Scientist: This helical site on a TIGR02444 family protein from Cellvibrionales mixes leucines and aromatic rings with charged side chains. How does a nanobody cover the greasy parts while satisfying the charges?

The target is: MLISTDDFWSWALERYQNPRVRDLLLALQESDDIIILEVMFMAWLGSRELQLDHIVCEQLRDSISPWVNHVVKPLRQQRQIWSQDPDAEKLKSMMLAIELEAEHQLAELLCGAVATEVLHYDAVCVDSNLALLPELCRKPDVIKQLSDVFRG

The starting nanobody, numbered sequentially rather than by an antibody scheme, is: QVQLVESGGGLVQAGGSLRLSCAASGRTFSIVAMGWFRQAPGKERESVAAIHVGVGRTHYADSVKGRFTISRDNSKNTVYLQMNSLKPEDTAVYYCAAETEGEDPLSLDFDYWGQGTQVTVSS

Computed backbone of the complex, before any changes:
Amino acid sequence: MLISTDDFWSWALERYQNPRVRDLLLALQESDDIIILEVMFMAWLGSRELQLDHIVCEQLRDSISPWVNHVVKPLRQQRQIWSQDPDAEKLKSMMLAIELEAEHQLAELLCGAVATEVLHYDAVCVDSNLALLPELCRKPDVIKQLSDVFRG
Amino acid sequence: QVQLVESGGGLVQAGGSLRLSCAASGRTFSIVAMGWFRQAPGKERESVAAIHVGVGRTHYADSVKGRFTISRDNSKNTVYLQMNSLKPEDTAVYYCAAETEGEDPLSLDFDYWGQGTQVTVSS
């Protein structure tokens, strides 16, 4: 059975509308340079009792890094510049639409990277999946916060 | 400033269909998303469907997937909600909403609301 991009995307967008989820993820993006959809993907897999190991997590990061660094981040930077310019309101609105498509492509890359390669079904493993990420592995209080808000 | 006007509500038998319309006016170039919410008596307002104006990507509540379709007219800043296979549980006031101040491509944070249109589904 394939990991479904539609299932992940729908779950992620629904969870992201919770201000506690959104505000925490945005703060971590700013302070620790997390990749929001990657964090959400690790949590989603964990909530489905799909545990990763370090090798799969590294392969996943390698798979998405070019798209994130050369597309997602530059688009975000440009939209943020236009957000400060009242004359660029229409350009900002158009950029948000382009960013949404870039985020959807990121979701496809995430799902494609782990297809049938996750190791086993055991128990809910959100915390252990999150701890594989280098930005989070030394922050157990942050991992607990993330696990708690994704449950809601 | 954006104004939203809903139309198309009414009384319909279970299993029937209705099509709601929402026309936006004012500073419509700033709209990044539009959506439909509903509120039944004694319940909290809940999301039904949303559409991102630029690329047309849609989102639906689980309770309406496969029965409701959100769409928009590219040139008119009008969104539609086609509601098929209606159930008594769909009875509610339906509100149109729009987002104009997006700062985050993943969030839907609607800041303009219509007055609502009543949909009643009799069993």

Colleague: Initially, its CDR1 meets target Glu89 and Lys90, CDR2 lies near Ala97, and CDR3 reaches Tyr16. All structures and binding changes here are computed, not measured.

Scientist: Does predicted binding get better or worse with arginine 27 to tyrosine and serine 107 to glutamine?

Colleague: Worse, the model predicts. In CDR3, Gln107 gains a hydrogen bond to target Arg22, but in CDR1, neutral Tyr27 gives up the salt bridge to target Glu89, which may cost more.

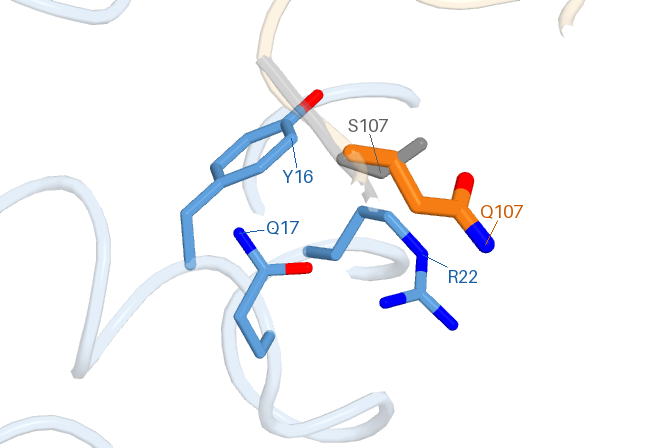
Serine 107 to glutamine, with the old side chain gray, the new orange, and target Tyr16, Gln17 and Arg22 blue. Each close-up shows one of several predicted models, with close polar atoms joined by dashes; a bond that most other predictions lack is treated as absent in the text.

Scientist: After proline 105 to isoleucine and serine 107 to arginine, is modelled binding more or less avid?

Colleague: Much less, by prediction. Ile105 keeps proline's contacts, but Arg107 brings positive charge beside target Arg22, and binder Leu106 loses target Leu37 and Glu103. Repulsion and a less constrained loop could both contribute.

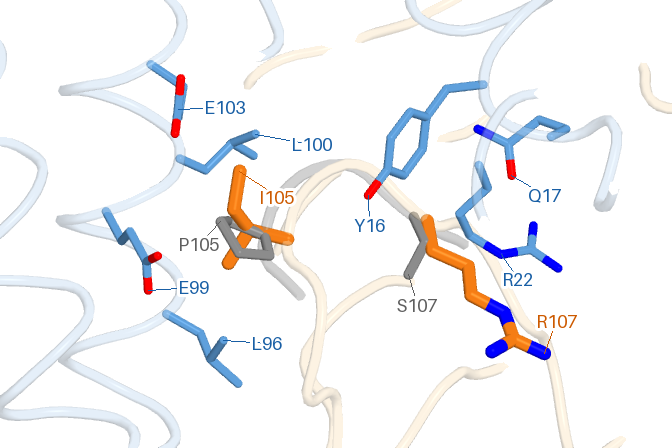
Proline 105 to isoleucine and serine 107 to arginine, with target Arg22 and Leu96.

Scientist: Gain, loss or no change from arginine 27 to tyrosine, valine 32 to phenylalanine, aspartate 104 to leucine and proline 105 to arginine?

Colleague: A large predicted loss. The model cannot place this variant reliably. Arginine may suit proline's spot against target Leu96 and Leu100 poorly, but no mutation is isolated.

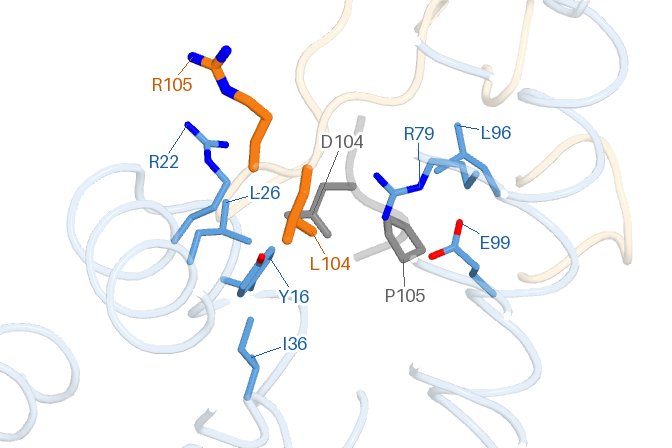
Aspartate 104 to leucine and proline 105 to arginine, overlaid on the earlier pose near target Tyr16 and Leu96.

Scientist: How does aspartate 104 to asparagine with leucine 106 to tryptophan compare with the best design so far?

Colleague: Its expected affinity falls far short. Asn104 loses the hydrogen bond to target Tyr16. Trp106 reaches target Ala12 and Met40 but leaves Trp9, perhaps fitting this hydrophobic pocket awkwardly.

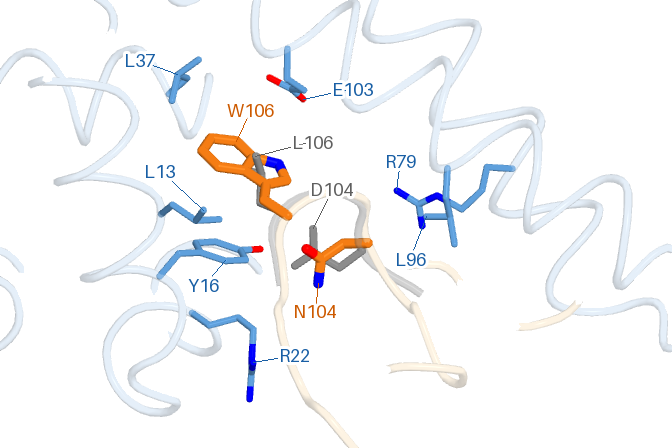
Leucine 106 to tryptophan and aspartate 104 to asparagine, with target Leu13, Tyr16 and Leu37.

Scientist: Which is predicted to bind more tightly, the starting design or a variant with arginine 27 to glutamine, histidine 52 to phenylalanine, aspartate 104 to tyrosine and proline 105 to phenylalanine?

Colleague: The starting design, by a wide computed margin. The variant has no dependable pose; adjacent new rings might crowd CDR3.

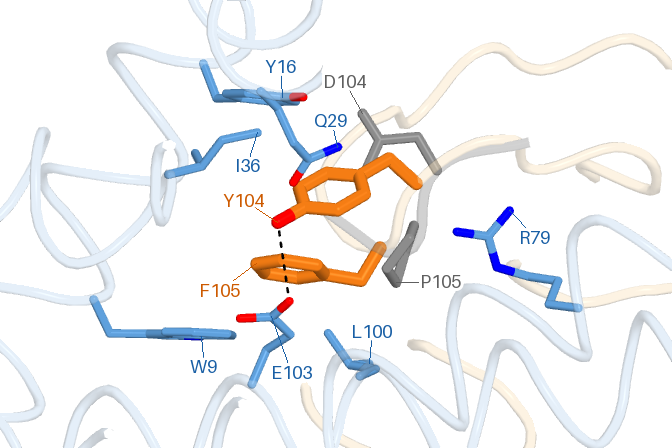
Aspartate 104 to tyrosine and proline 105 to phenylalanine, with target Tyr16 and Leu100.

Scientist: True or false: glycine 54 to leucine, glycine 102 to glutamine, aspartate 104 to glycine and leucine 106 to valine together strengthen predicted binding.

Colleague: True, as modelled, and all four carry forward. The pose shifts. In CDR2, Leu54 covers target Ala97, Ile98 and Glu101, where glycine offered almost nothing. Gln102 rests on target Leu100, while Val106 keeps most of leucine's pocket and adds Ala12. Positions 102 and 104 lose their hydrogen bonds, so better hydrophobic fit may compensate, though the credit cannot be divided.

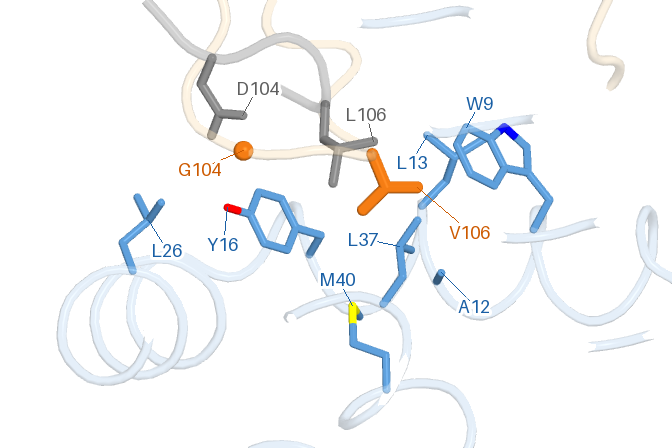
Leucine 106 to valine and aspartate 104 to glycine, with target Trp9, Ala12, Leu13 and Tyr16.

Scientist: Better or worse with phenylalanine 29 to leucine, histidine 52 to glycine, valine 106 to isoleucine and leucine 108 to isoleucine?

Colleague: Much worse, the model suggests. Three mutations alter hydrophobic contacts, including Leu108's with target Leu13, but without a trustworthy pose the cause is unclear.

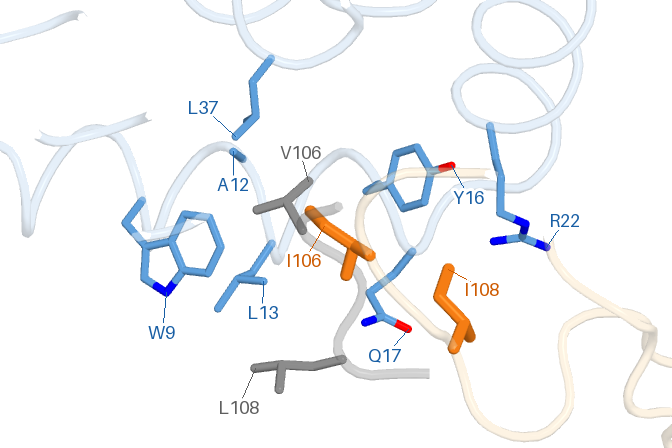
Valine 106 to isoleucine and leucine 108 to isoleucine, with target Leu13 and Tyr16.

Scientist: After phenylalanine 29 to leucine alone, is computed binding more or less avid?

Colleague: Far less, the prediction says. The ring lay against target Glu89 and Lys90, whereas leucine only grazes Ser93. Binder Val32 and Leu54 also lose contacts, suggesting the ring helps seat both loops.

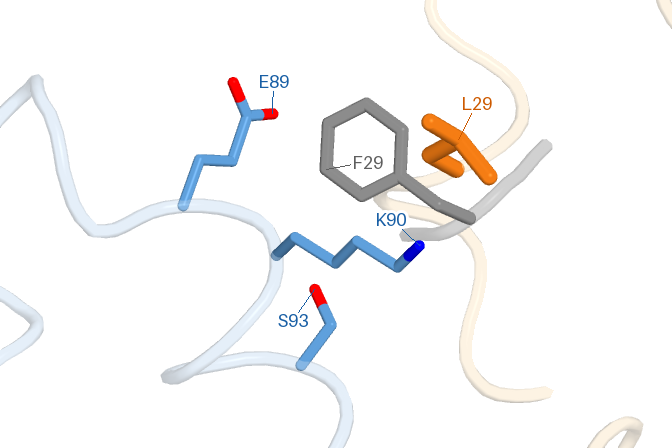
Phenylalanine 29 to leucine, with target Glu89, Lys90 and Ser93.

Scientist: Gain, loss or no change from phenylalanine 29 to valine?

Colleague: A large computed loss. Val29 retains target Lys90 and makes a backbone hydrogen bond to Ser93, yet the same Val32 and Leu54 contacts disappear. Hydrophobicity alone seems insufficient.

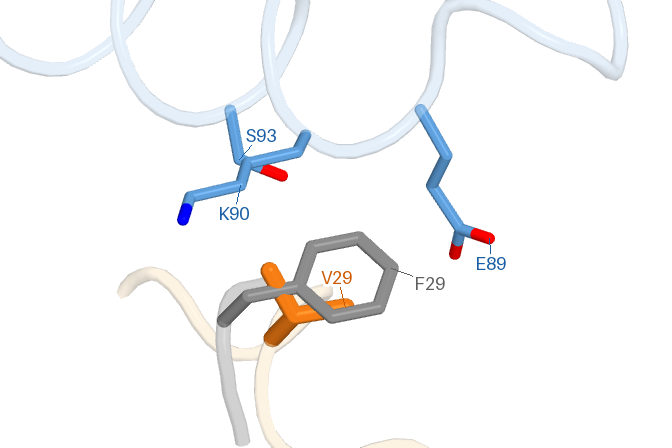
Phenylalanine 29 to valine, with target Glu89, Lys90 and Ser93.

Scientist: How does serine 107 to tryptophan compare with the best design so far?

Colleague: It falls far short in predicted affinity, with no convincing pose. Serine sits against target Tyr16, where there may be little room for an indole.

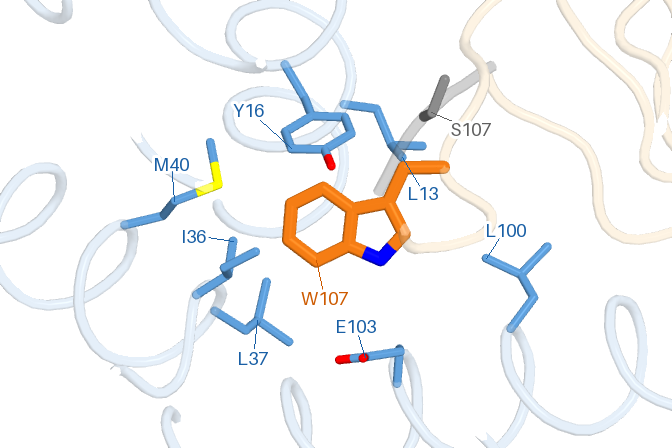
Serine 107 to tryptophan, with target Leu13, Tyr16 and Leu37.

Scientist: Which is expected to bind more tightly, the best design so far or phenylalanine 29 to tyrosine with arginine 57 to leucine?

Colleague: The former, by far, in the model; the variant's placement is uncertain. Leucine cannot make Arg57's salt bridge to target Glu101, though tyrosine's hydroxyl could also matter.

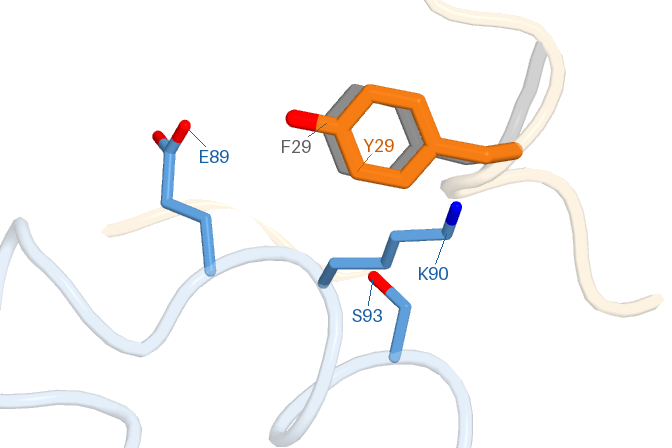
Phenylalanine 29 to tyrosine, overlaid on the earlier pose near target Glu89 and Lys90.

Scientist: True or false: phenylalanine 29 to histidine, glutamine 102 to methionine, glutamate 103 to tryptophan and glycine 104 to glutamate strengthen modelled binding.

Colleague: False; predicted binding weakens sharply and no reliable pose emerges. Added bulk might disturb the backbone hydrogen bond from binder Glu103 to target Tyr16.

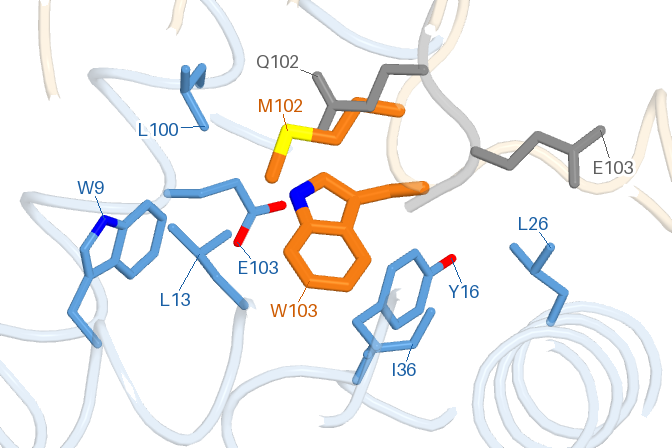
Glutamate 103 to tryptophan and glutamine 102 to methionine, with target Tyr16, Leu26 and Leu100.

Scientist: Does computed binding get better or worse with valine 32 to leucine?

Colleague: Better, the model predicts, so it stays. Leu32 keeps target Leu96 and Ala97 but drops Leu100, and binder Asp109 gains a salt bridge to target Arg22. The longer side chain may seat the nanobody better, though its own contacts don't explain the gain.

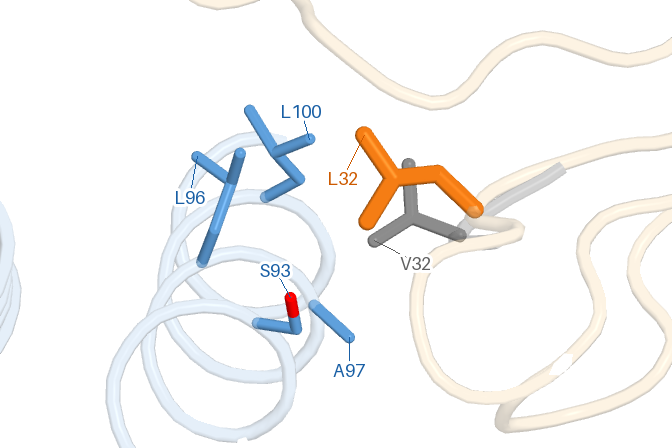
Valine 32 to leucine, with target Leu96, Ala97 and Leu100.

Scientist: Is predicted binding more or less avid after leucine 54 to alanine, arginine 57 to asparagine, proline 105 to arginine and valine 106 to isoleucine?

Colleague: Much less, as modelled, with the pose unresolved. CDR2 gives up hydrophobic bulk and its salt-bridging charge, while Arg105 replaces a proline now nestled against target Tyr16, Ile36 and Leu37. Any could hurt.

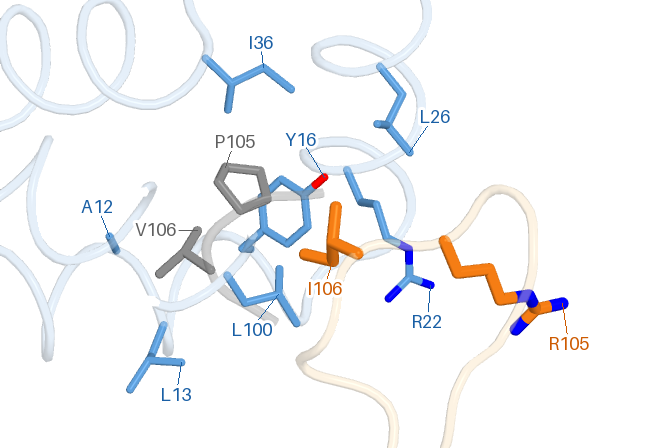
Proline 105 to arginine and valine 106 to isoleucine, overlaid on the earlier pose near target Tyr16 and Ile36.

Scientist: Gain, loss or no change from arginine 27 to glutamine, phenylalanine 29 to tryptophan, serine 30 to glutamate and serine 107 to aspartate?

Colleague: A large predicted loss. Trp29 touches target Lys90 and Ser93, and Asp107 stays against Tyr16. But target Glu89 loses its arginine partner and faces negative Glu30, and salt bridges to target Lys92 and Arg22 vanish. Electrostatics is a plausible cause.

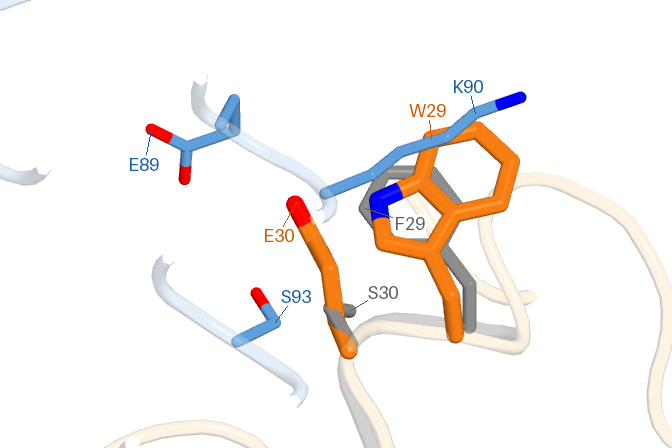
Phenylalanine 29 to tryptophan and serine 30 to glutamate, with target Glu89, Lys90 and Ser93.

Scientist: How does phenylalanine 29 to tryptophan with histidine 52 to tryptophan compare with the best design so far?

Colleague: It comes out ahead in predicted affinity, and both mutations stay. With Arg27 and Ser30 intact, Trp29 spans target Glu89, Lys90 and Ser93, while Trp52 only brushes target Trp9 and Glu101. That points toward position 29, without isolating it.

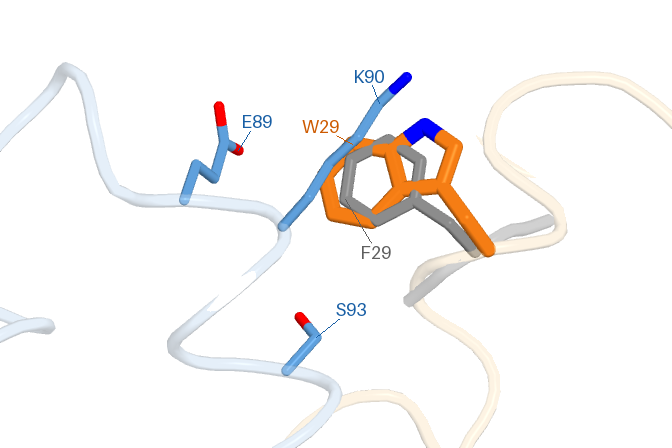
Phenylalanine 29 to tryptophan, with target Glu89, Lys90 and Ser93.

Scientist: Which is predicted to bind more tightly, that design or one adding serine 30 to tyrosine, leucine 32 to valine, glutamate 101 to proline and valine 106 to alanine?

Colleague: The unchanged design, by a wide modelled margin. The pose shifts and Tyr30 hydrogen-bonds to target Glu89, but Pro101 forfeits the salt bridge to target Lys92 and Ala106 leaves the hydrophobic pocket. Those losses probably outweigh the new contacts.

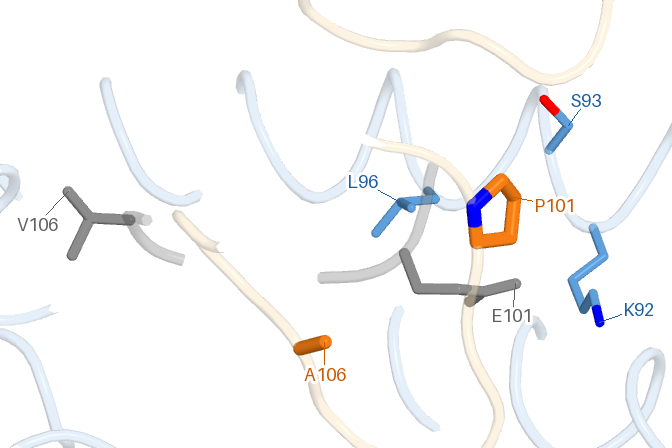
Valine 106 to alanine and glutamate 101 to proline, with the old binder overlaid on the new pose and target Lys92 and Leu96.

Scientist: True or false: arginine 27 to glycine, histidine 59 to leucine, leucine 108 to methionine and aspartate 109 to serine strengthen computed binding.

Colleague: False; expected binding is much weaker. Gly27 cannot pair with target Glu89, and Leu59 only skims target Ser10 and Leu13, where histidine sat snugly. Met108 keeps target Leu13, and position 109 has no stable contact either way.

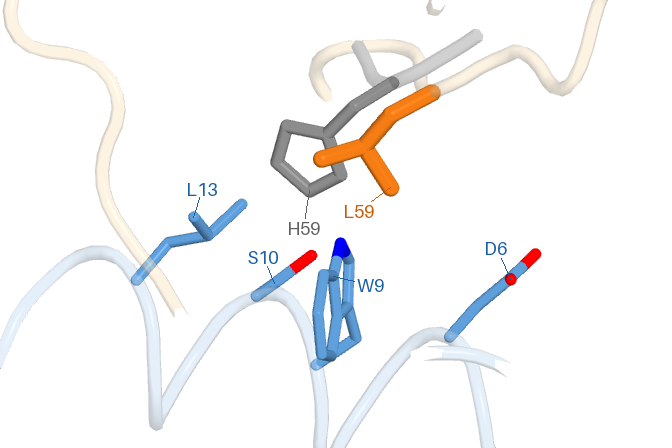
Histidine 59 to leucine, with target Trp9, Ser10 and Leu13.

Scientist: Which design is best overall, and what does this target want?

Colleague: The one with Trp29, Leu32, Trp52, Leu54, Gln102, Gly104 and Val106. Its modelled interface is confident, and it is predicted to bind far better than the start.

Its sequence is: QVQLVESGGGLVQAGGSLRLSCAASGRTWSILAMGWFRQAPGKERESVAAIWVLVGRTHYADSVKGRFTISRDNSKNTVYLQMNSLKPEDTAVYYCAAETEQEGPVSLDFDYWGQGTQVTVSS

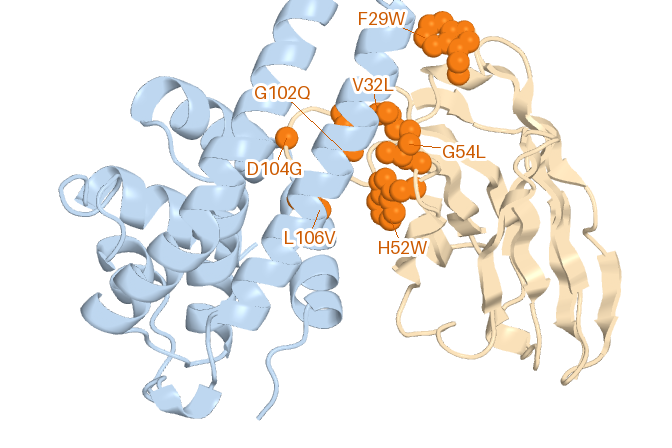
The final complex, target pale blue and binder pale orange, with side chains that differ from the start as orange spheres.

Colleague: The predictions favor a broad aromatic ring at binder position 29 against target Lys90, and leucines at 32 and 54 along target Leu96, Ala97 and Ile98. They favor compact Pro105 and Val106 in the hydrophobic patch around target Tyr16 and Leu37. Around these, binder Arg27, Arg57 and Glu101 pair with target Glu89, Glu101 and Lys92, respectively. The predictions disfavor leucine or valine at 29 and tryptophan at 107. Less certainly, since those mutations come in groups, they argue against losing the salt bridges, replacing Pro105, or putting like charges beside target Glu89 or Arg22.